Interviewer: What surface does this nanobody cover on its target, an archaeal BRCT domain-containing protein?

The target sequence is: MVSVGYITIKIKNSKWYFENIRRRSILGTKKFLYVGEIQDPIKGKMEIEVMAKNTIDLKKIVKAYILRLL

The starting nanobody is: QVQLVETGGGLVQAGGSLRLSCAASGNIFRIVSMGWFRQAPGKQRELVAAIYRNGATEYADSVKGRFTISRDNTKGSVYLQMNSLKPEDTAVYYCAARALIIPGLIARYWGRGTQVTVSS

Folding the sequences together gives this model.
Amino acid sequence: MVSVGYITIKIKNSKWYFENIRRRSILGTKKFLYVGEIQDPIKGKMEIEVMAKNTIDLKKIVKAYILRLL
Amino acid sequence: QVQLVETGGGLVQAGGSLRLSCAASGNIFRIVSMGWFRQAPGKQRELVAAIYRNGATEYADSVKGRFTISRDNTKGSVYLQMNSLKPEDTAVYYCAARALIIPGLIARYWGRGTQVTVSS
């Protein structure tokens, strides 16, 4: 896997981080598998795996996940 | 939303056997796979065995032919039968579950771990 770093997701007055991101290509697709951790204020670090075309698509999917946590 | 509890760890002599159990509770309908990882002191956590919803299994090369993963679909439980144990199998064994949360996103949950110690 290849390191990607982190992304920031803003939701109203809160900042959320998806950190320690690693990715690999998914054979036969134009998508990547991104693996990393979200820091939840209550539950702590939560590991997730996300299939996304790029980091823009990744941010959209991770934002949808965070909104379900609220 | 998924809690995992491991049991069955302990001390065993080389050549012996142990059976690990993992009970899942909470929102278990969303689980797409379960498995066992292990971590020895000074080593990275490694996959030992996985079982998928469709019954397919995966094993680390180091345990093939000695370890068997199985699932009780009626109880939401997963098991690891460990035979022909070696001192190199000494580690903390963690149950893990992967759950589909939204399209394209899987969350991973971990148990607290159970110690397995194999003496010479």
């Amino acid at each position: 896997m290849v390191s990607v770093g982190y992304i920031t997701i803003k939701i109203k007055n809160s900042k959320w981080y998806f950190e320690n991101i690693r990715r690999r290509s998914i054979l036969g697709t134009k998508k990547f598998l991104y693996v990393g951790e979200i820091q939840d204020p209550i539950k702590g670090k939560m590991e997730i795996e996300v299939m996304a075309k790029n980091t823009i698509d990744l941010k959209k999917i991770v934002k949808a996940y965070i909104l379900r946590l609220l | 939303q998924v809690q995992l509890v491991e049991t069955g760890g302990g001390l065993v002599q080389a050549g012996g056997s142990l059976r690990l159990s993992c009970a899942a509770s909470g929102n278990i309908f969303r689980i797409v796979s379960m498995g066992w990882f292990r971590q020895a002191p000074g080593k990275q956590r490694e996959l030992v065995a996985a079982i998928y919803r469709n019954g397919a299994t995966e094993y680390a090369d180091s345990v093939k032919g000695r370890f068997t993963i199985s699932r009780d679909n009626t109880k939401g439980s997963v098991y690891l039968q460990m035979n022909s144990l070696k001192p190199e199998d000494t580690a903390v064994y963690y149950c893990a579950a992967r759950a589909l949360i939204i399209p394209g996103l899987i969350a991973r949950y971990w148990g607290r771990g159970t110690q397995v110690t194999v003496s010479s």

Designer: It covers a strand and a neighbouring helix. The binder's CDR3 loop pairs with the strand through backbone hydrogen bonds to target E47, E49 and M51, while binder R98 and R108 form salt bridges with E49. Binder I101, I102 and L105 rest against the helix, which presents I61, A64, Y65 and R68. Numbering is sequential along each chain, with no antibody scheme. All structures and outcomes here are predictions, so experiments might show something different.

Interviewer: With the start as our template, is the I102→M/I106→L candidate a stronger binder?

Designer: Binder I102 touches target I61, A64, Y65 and R68, and I106 lies against target E49. The prediction is no, a weaker binder. M102 reaches only Y65, and L106 keeps its backbone bond to E49 but loses the packing. Poorer fit at either site could be responsible.

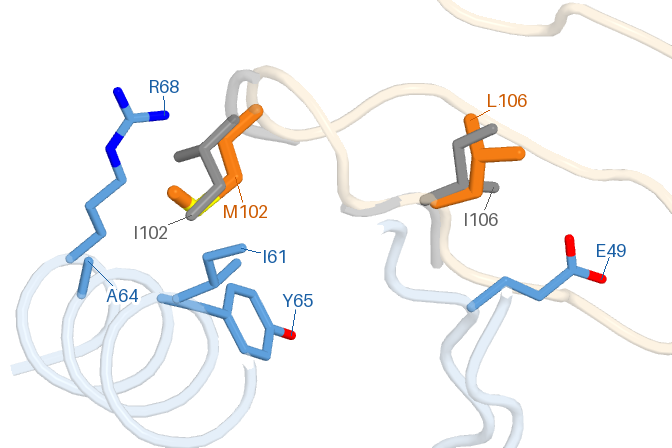
I102→M/I106→L near target E49, I61, A64, Y65 and R68, with old side chains gray, new ones orange and target residues blue. Each close-up shows one of several predicted models, with close polar atoms joined by dashes; only those that persist from model to model count as bonds in the text.

Interviewer: Could I106→L/R108→I give a tighter hold?

Designer: Both original residues contact target E49, and R108 also lies along E47, bonded to its backbone. No, the predicted hold is far looser. No reliable bound arrangement emerges, so new contacts are unknown. Removing a positive charge beside these glutamates is a plausible cost.

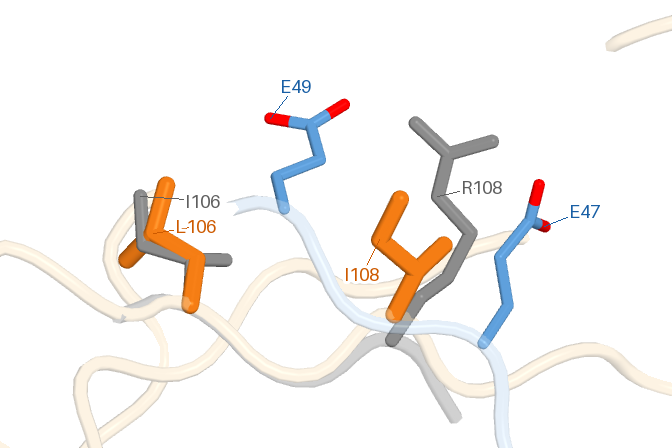
I106→L/R108→I beside target E47 and E49.

Interviewer: Is G104→N worth synthesizing for tighter binding?

Designer: Binder G104 makes a backbone hydrogen bond with target M51. Yes, likely worth it: predicted binding improves, and this becomes the template. N104 keeps the bond and also rests against M51, while binder Q1 picks up target K43. The gain probably comes from having a side chain to cover surface that glycine leaves bare.

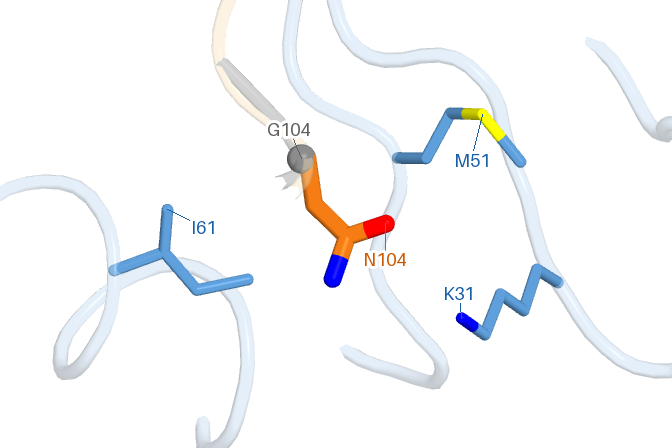
G104→N with target K31, M51 and I61.

Interviewer: Does I101→Y/L105→F make a stronger binder?

Designer: Binder I101 leans on target Y65, and L105 nestles among I48, V50, I61 and Y65, between strand and helix. No, it is predicted to be much weaker, and its placement is uncertain. The leucine's niche may be too tight for a ring, though the tyrosine could also be at fault.

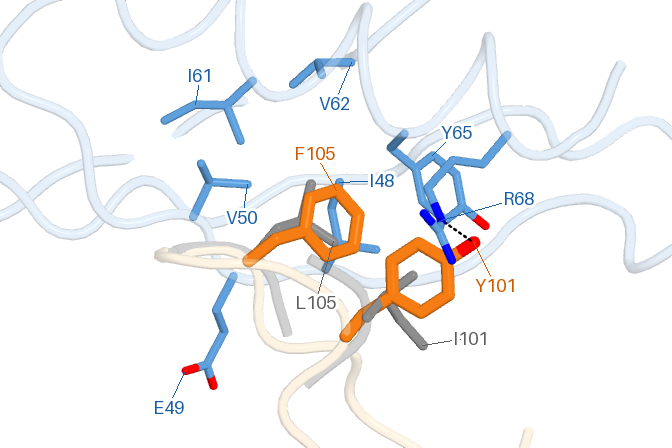
I101→Y/L105→F among target I48, V50, I61, Y65 and R68.

Interviewer: Could R53→K tighten the hold?

Designer: Binder R53, in CDR2, has no consistent contact with the target. No, the modelled hold stays similar. Lysine makes none either, and keeping the same charge away from the interface presumably changes little. The template retains arginine.

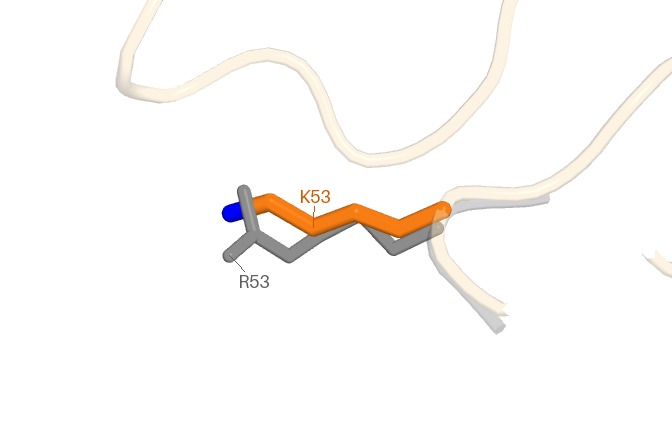
R53→K, with no target residue near enough to draw.

Interviewer: Would I102→M alone be worth making?

Designer: The isoleucine spans target I61, A64, Y65 and R68. Probably not; predicted binding looks unchanged. Methionine keeps all but I61, binder N104 shifts its packing from M51 to I61, and Q1 leaves K43. This tolerance suggests that the earlier paired loss involves I106→L, although the template differs. I102 stays.

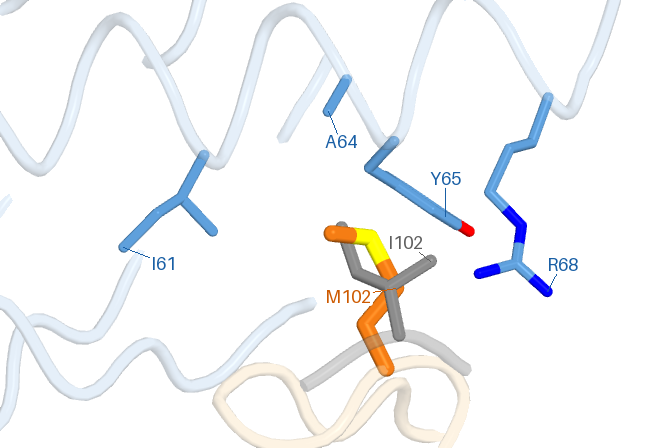
I102→M against target I61, A64, Y65 and R68.

Interviewer: Is the Y109→I candidate stronger?

Designer: Binder Y109 is in CDR3 but has no lasting target contact. No, it is expected to bind about as well, and the edit is dropped. Isoleucine finds no partner either. Binder R108 moves its salt bridge from target E49 to E47, perhaps an even trade, and the Q1 contact disappears.

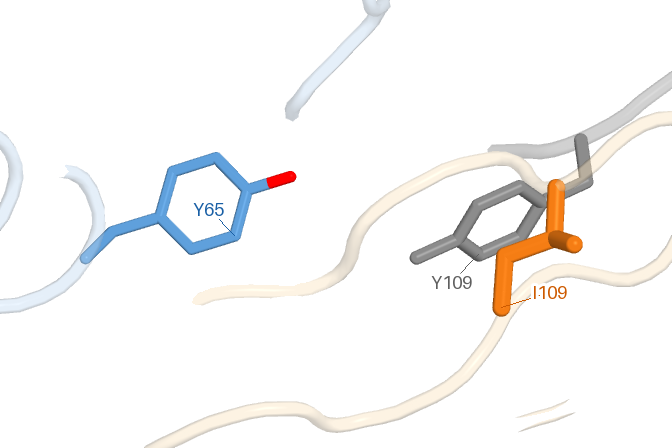
Y109→I with target Y65.

Interviewer: Might R98→Q/I101→V grip more tightly?

Designer: Binder R98 pairs its charge with target E49, and I101 touches Y65. No, the computed grip is looser. Valine still meets Y65, but glutamine only grazes E49. Binder R108 loses its bridge to E49 too, I106 loses its packing there, and Q1 leaves K43. I suspect the losses around E49, though neither edit is isolated.

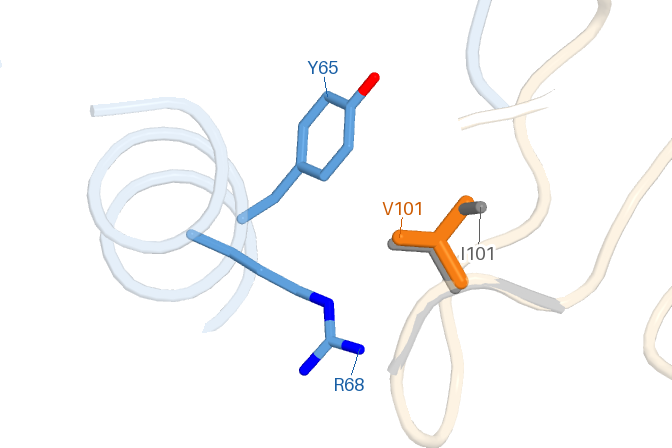
I101→V near target Y65 and R68.

Interviewer: If I want tighter binding, should I synthesize I102→L?

Designer: This again replaces the isoleucine lying across the target helix. Probably not; binding looks the same in the prediction, so the template stands. Like methionine, leucine touches A64, Y65 and R68 but misses I61. Reaching I61 from here appears dispensable.

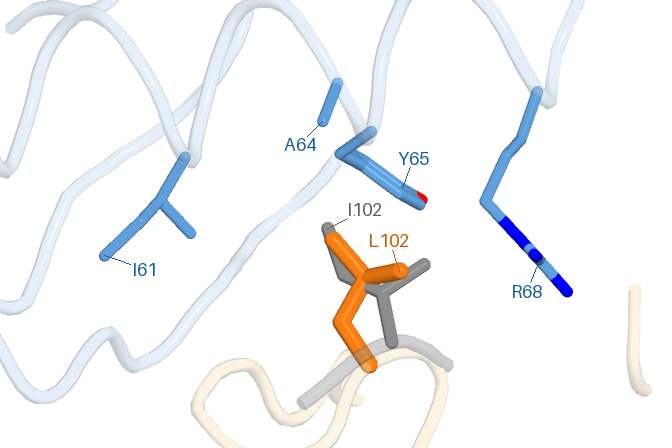
I102→L against target I61, A64, Y65 and R68.

Interviewer: Is N104→L/Y109→M a stronger binder?

Designer: Binder N104 bonds to and rests on target M51, while Y109 has no regular partner. No, it is predicted to be weaker. L104 keeps the M51 contacts and adds I61, and M109 stays unengaged. Elsewhere, binder I106 stops packing against E49 and Q1 against K43. The I106 loss may matter, but contacts at the edited sites don't explain the decline.

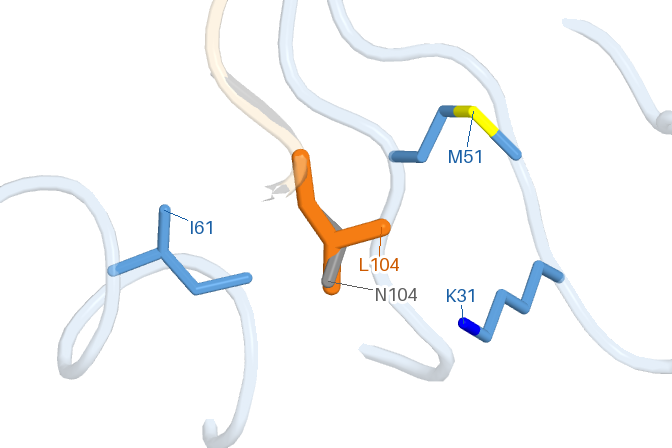
N104→L with target K31, M51 and I61.

Interviewer: Could A99→V/A107→R give a tighter hold?

Designer: Binder A99 has no stable target contact, and A107 only brushes target E47, I48 and Y65. Yes, the predicted hold is tighter, and both edits join the template. R107 lies against M46 and I48 and hydrogen-bonds to Y65. V99 remains without a partner, and the Q1 contact goes. Arginine's long stem and polar tip seem suited to linking strand and helix, but valine could contribute by shaping the loop.

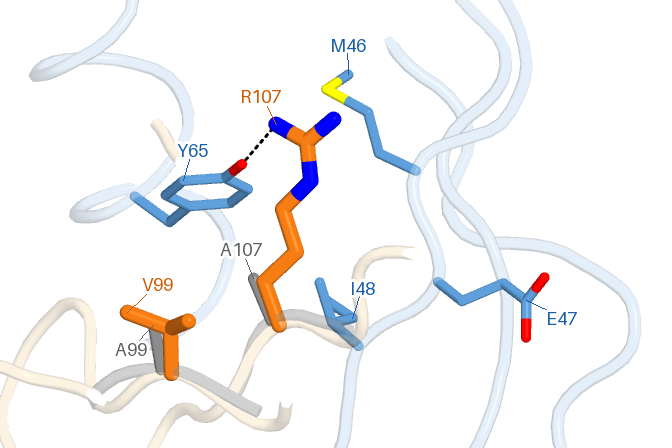
A99→V/A107→R with target M46, E47, I48 and Y65.

Interviewer: Is P103→Y/R108→Q worth making?

Designer: Binder P103 skims target I61, and R108 has its backbone bond to E47 and salt bridge to E49. No, it is predicted to bind far worse, with no trustworthy complex to inspect. Losing the charge, losing proline's restraint on the loop, or both could explain that.

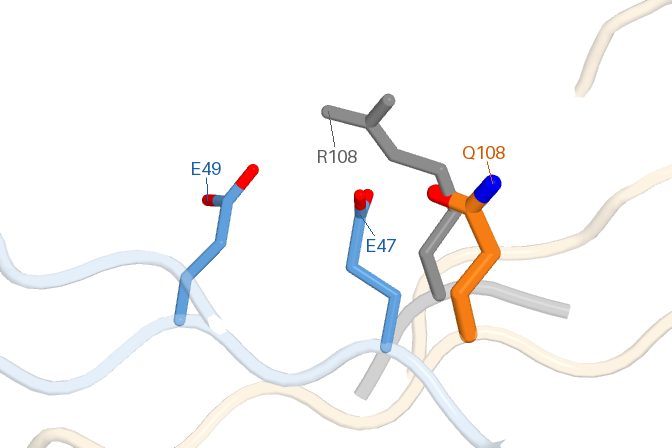
R108→Q beside target E47 and E49.

Interviewer: Does E58→K/I101→E bind more strongly?

Designer: Binder E58, in CDR2, has no persistent target contact, and I101 sits against target Y65. Yes, the prediction is stronger, and both edits carry forward. E101 keeps the packing and adds a hydrogen bond to Y65, while K58 doesn't engage the target. Glutamate may suit a tyrosine because its carbon chain can meet the ring while its tip accepts a hydrogen bond. A longer-range charge effect from K58 is also possible.

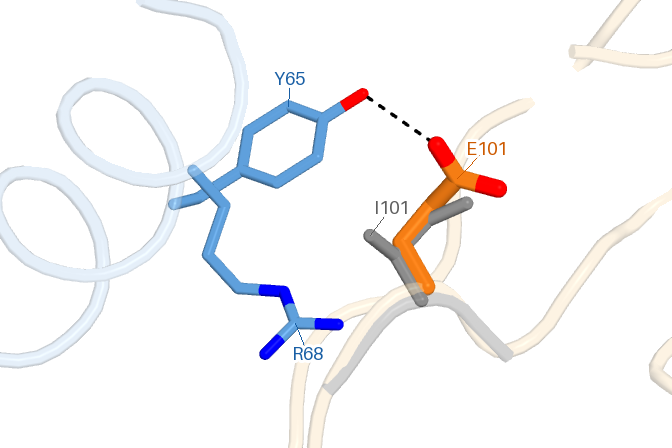
I101→E near target Y65 and R68.

Interviewer: Could R107→H/R108→Y strengthen the hold?

Designer: Binder R107 contacts target M46, I48 and Y65, and R108 contacts E47 and E49. No, the modelled hold is much looser. Histidine keeps the same partners, while tyrosine retains the backbone bond and replaces the E49 salt bridge with a hydrogen bond and packing. Binder R45 gains a bridge to E47, but E101 loses its bond to Y65. Neutral contacts may be poor substitutes for positive charge along this acidic strand.

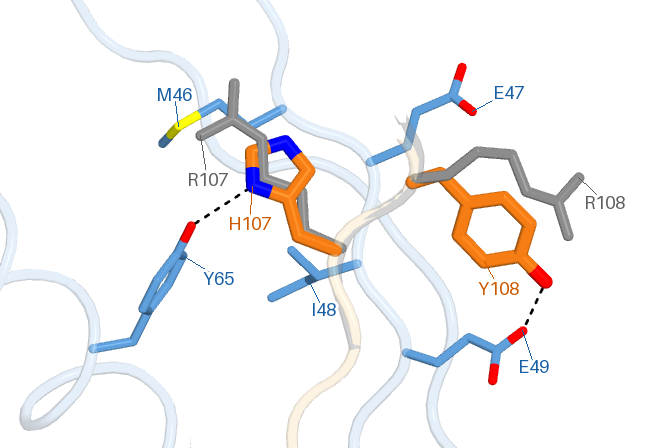
R107→H/R108→Y with target M46, E47, I48, E49 and Y65.

Interviewer: Would N104→V/R107→Y merit synthesis?

Designer: Binder N104 holds target M51, and R107 links M46 and I48 with Y65. No, binding is expected to be far worse. The binder's position is too uncertain to assign contacts. A branched valine might strain the loop where glycine and asparagine fit, or a rigid tyrosine might not follow arginine's path.

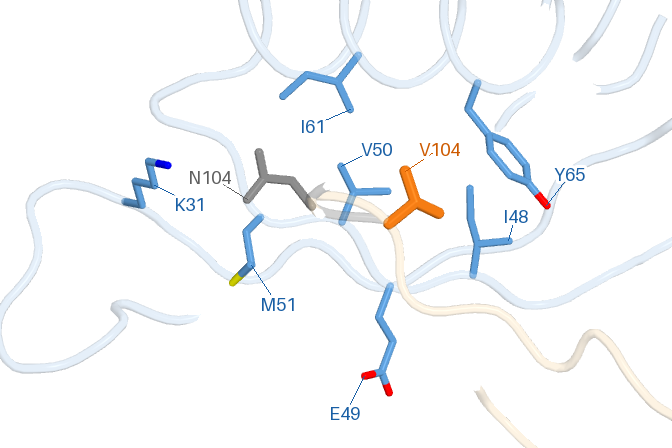
N104→V with nearby target residues, including K31, V50, M51 and I61.

Interviewer: Is the I106→A candidate a stronger binder?

Designer: Binder I106 meets target E49 through both backbone bonding and packing. No, it computes as weaker. Alanine keeps the bond but loses the packing, even as binder R98 settles against E49. Since this is a single edit, it suggests that the isoleucine side chain adds something beyond strand pairing.

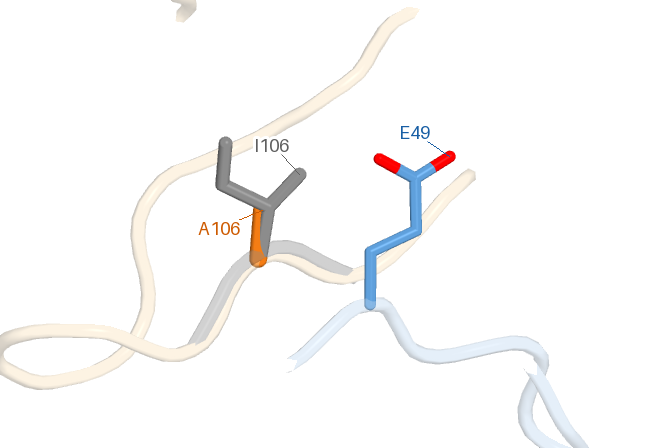
I106→A beside target E49.

Interviewer: Could R98→S/P103→W hold the target more tightly?

Designer: Binder R98 bridges to target E49, and P103 lightly touches I61. No, the predicted hold is far looser. Neither replacement keeps a dependable contact, and binder I102 and I106 lose packing with A64 and E49 respectively. A missing charge pair and a reshaped loop may both contribute.

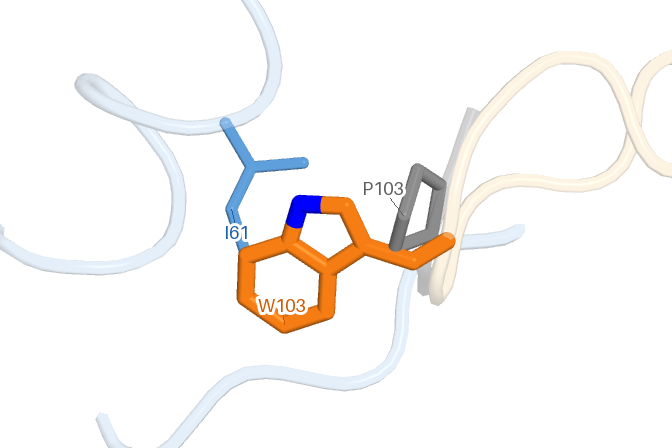
P103→W with target I61.

Interviewer: Is R98→P/R107→E worth synthesizing?

Designer: Binder R98 pairs with target E49, while R107 meets M46, I48 and Y65. No, the prediction is much worse binding. E107 preserves its predecessor's contacts and adds a salt bridge to target K43, and binder E101 swaps its Y65 hydrogen bond for a bridge to R68. But P98 loses E49, and I106 stops packing there. The new bridges apparently cannot offset that loss, a possible proline distortion, or added negative charge near the acidic strand.

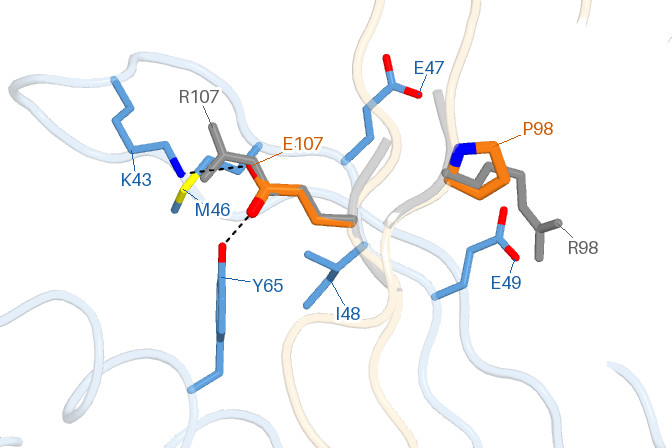
R98→P/R107→E with target K43, M46, E47, I48, E49 and Y65.

Interviewer: Which design comes out best overall?

Designer: The template carrying E58→K/A99→V/I101→E/G104→N/A107→R. It is predicted to bind far better than the start, with a confidently modelled interface.

Its sequence is: QVQLVETGGGLVQAGGSLRLSCAASGNIFRIVSMGWFRQAPGKQRELVAAIYRNGATKYADSVKGRFTISRDNTKGSVYLQMNSLKPEDTAVYYCAARVLEIPNLIRRYWGRGTQVTVSS

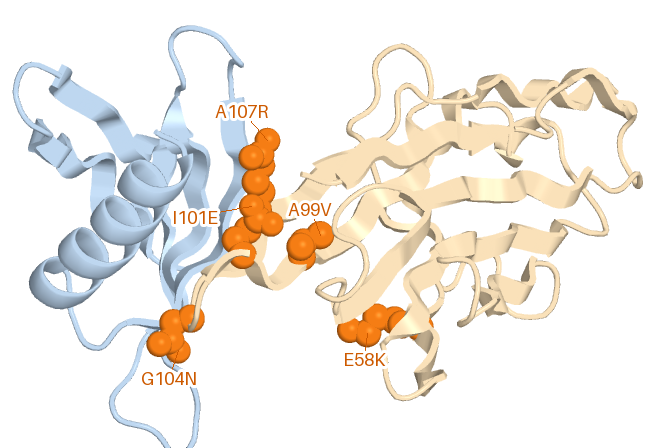
The whole final complex, with the target pale blue, the binder pale orange and side chains that differ from the start as orange spheres.

Interviewer: What does this target want from a binder?

Designer: The predictions favor a CDR3 whose backbone pairs with the target strand at binder positions 104, 106 and 108. Around target E49, they favor arginines at 98 and 108 and isoleucine at 106, with framework W110 bonding to nearby E47. Asparagine at 104 does better than glycine against target M51, the only gain traced to a single edit.

Toward the helix, the best design keeps L105 in its hydrophobic niche, and position 102 accepts isoleucine, leucine or methionine. Binder E101 and R107 combine packing with hydrogen bonds to target Y65, though each arrives with a companion edit that may share the credit.

The predictions argue against trimming binder I106 to alanine, and every candidate that replaces R98 or R108 fares worse. Aromatic replacements in CDR3 also accompany large losses. Those charge and ring warnings come from paired edits, so they mark risks without fixing blame on any one position.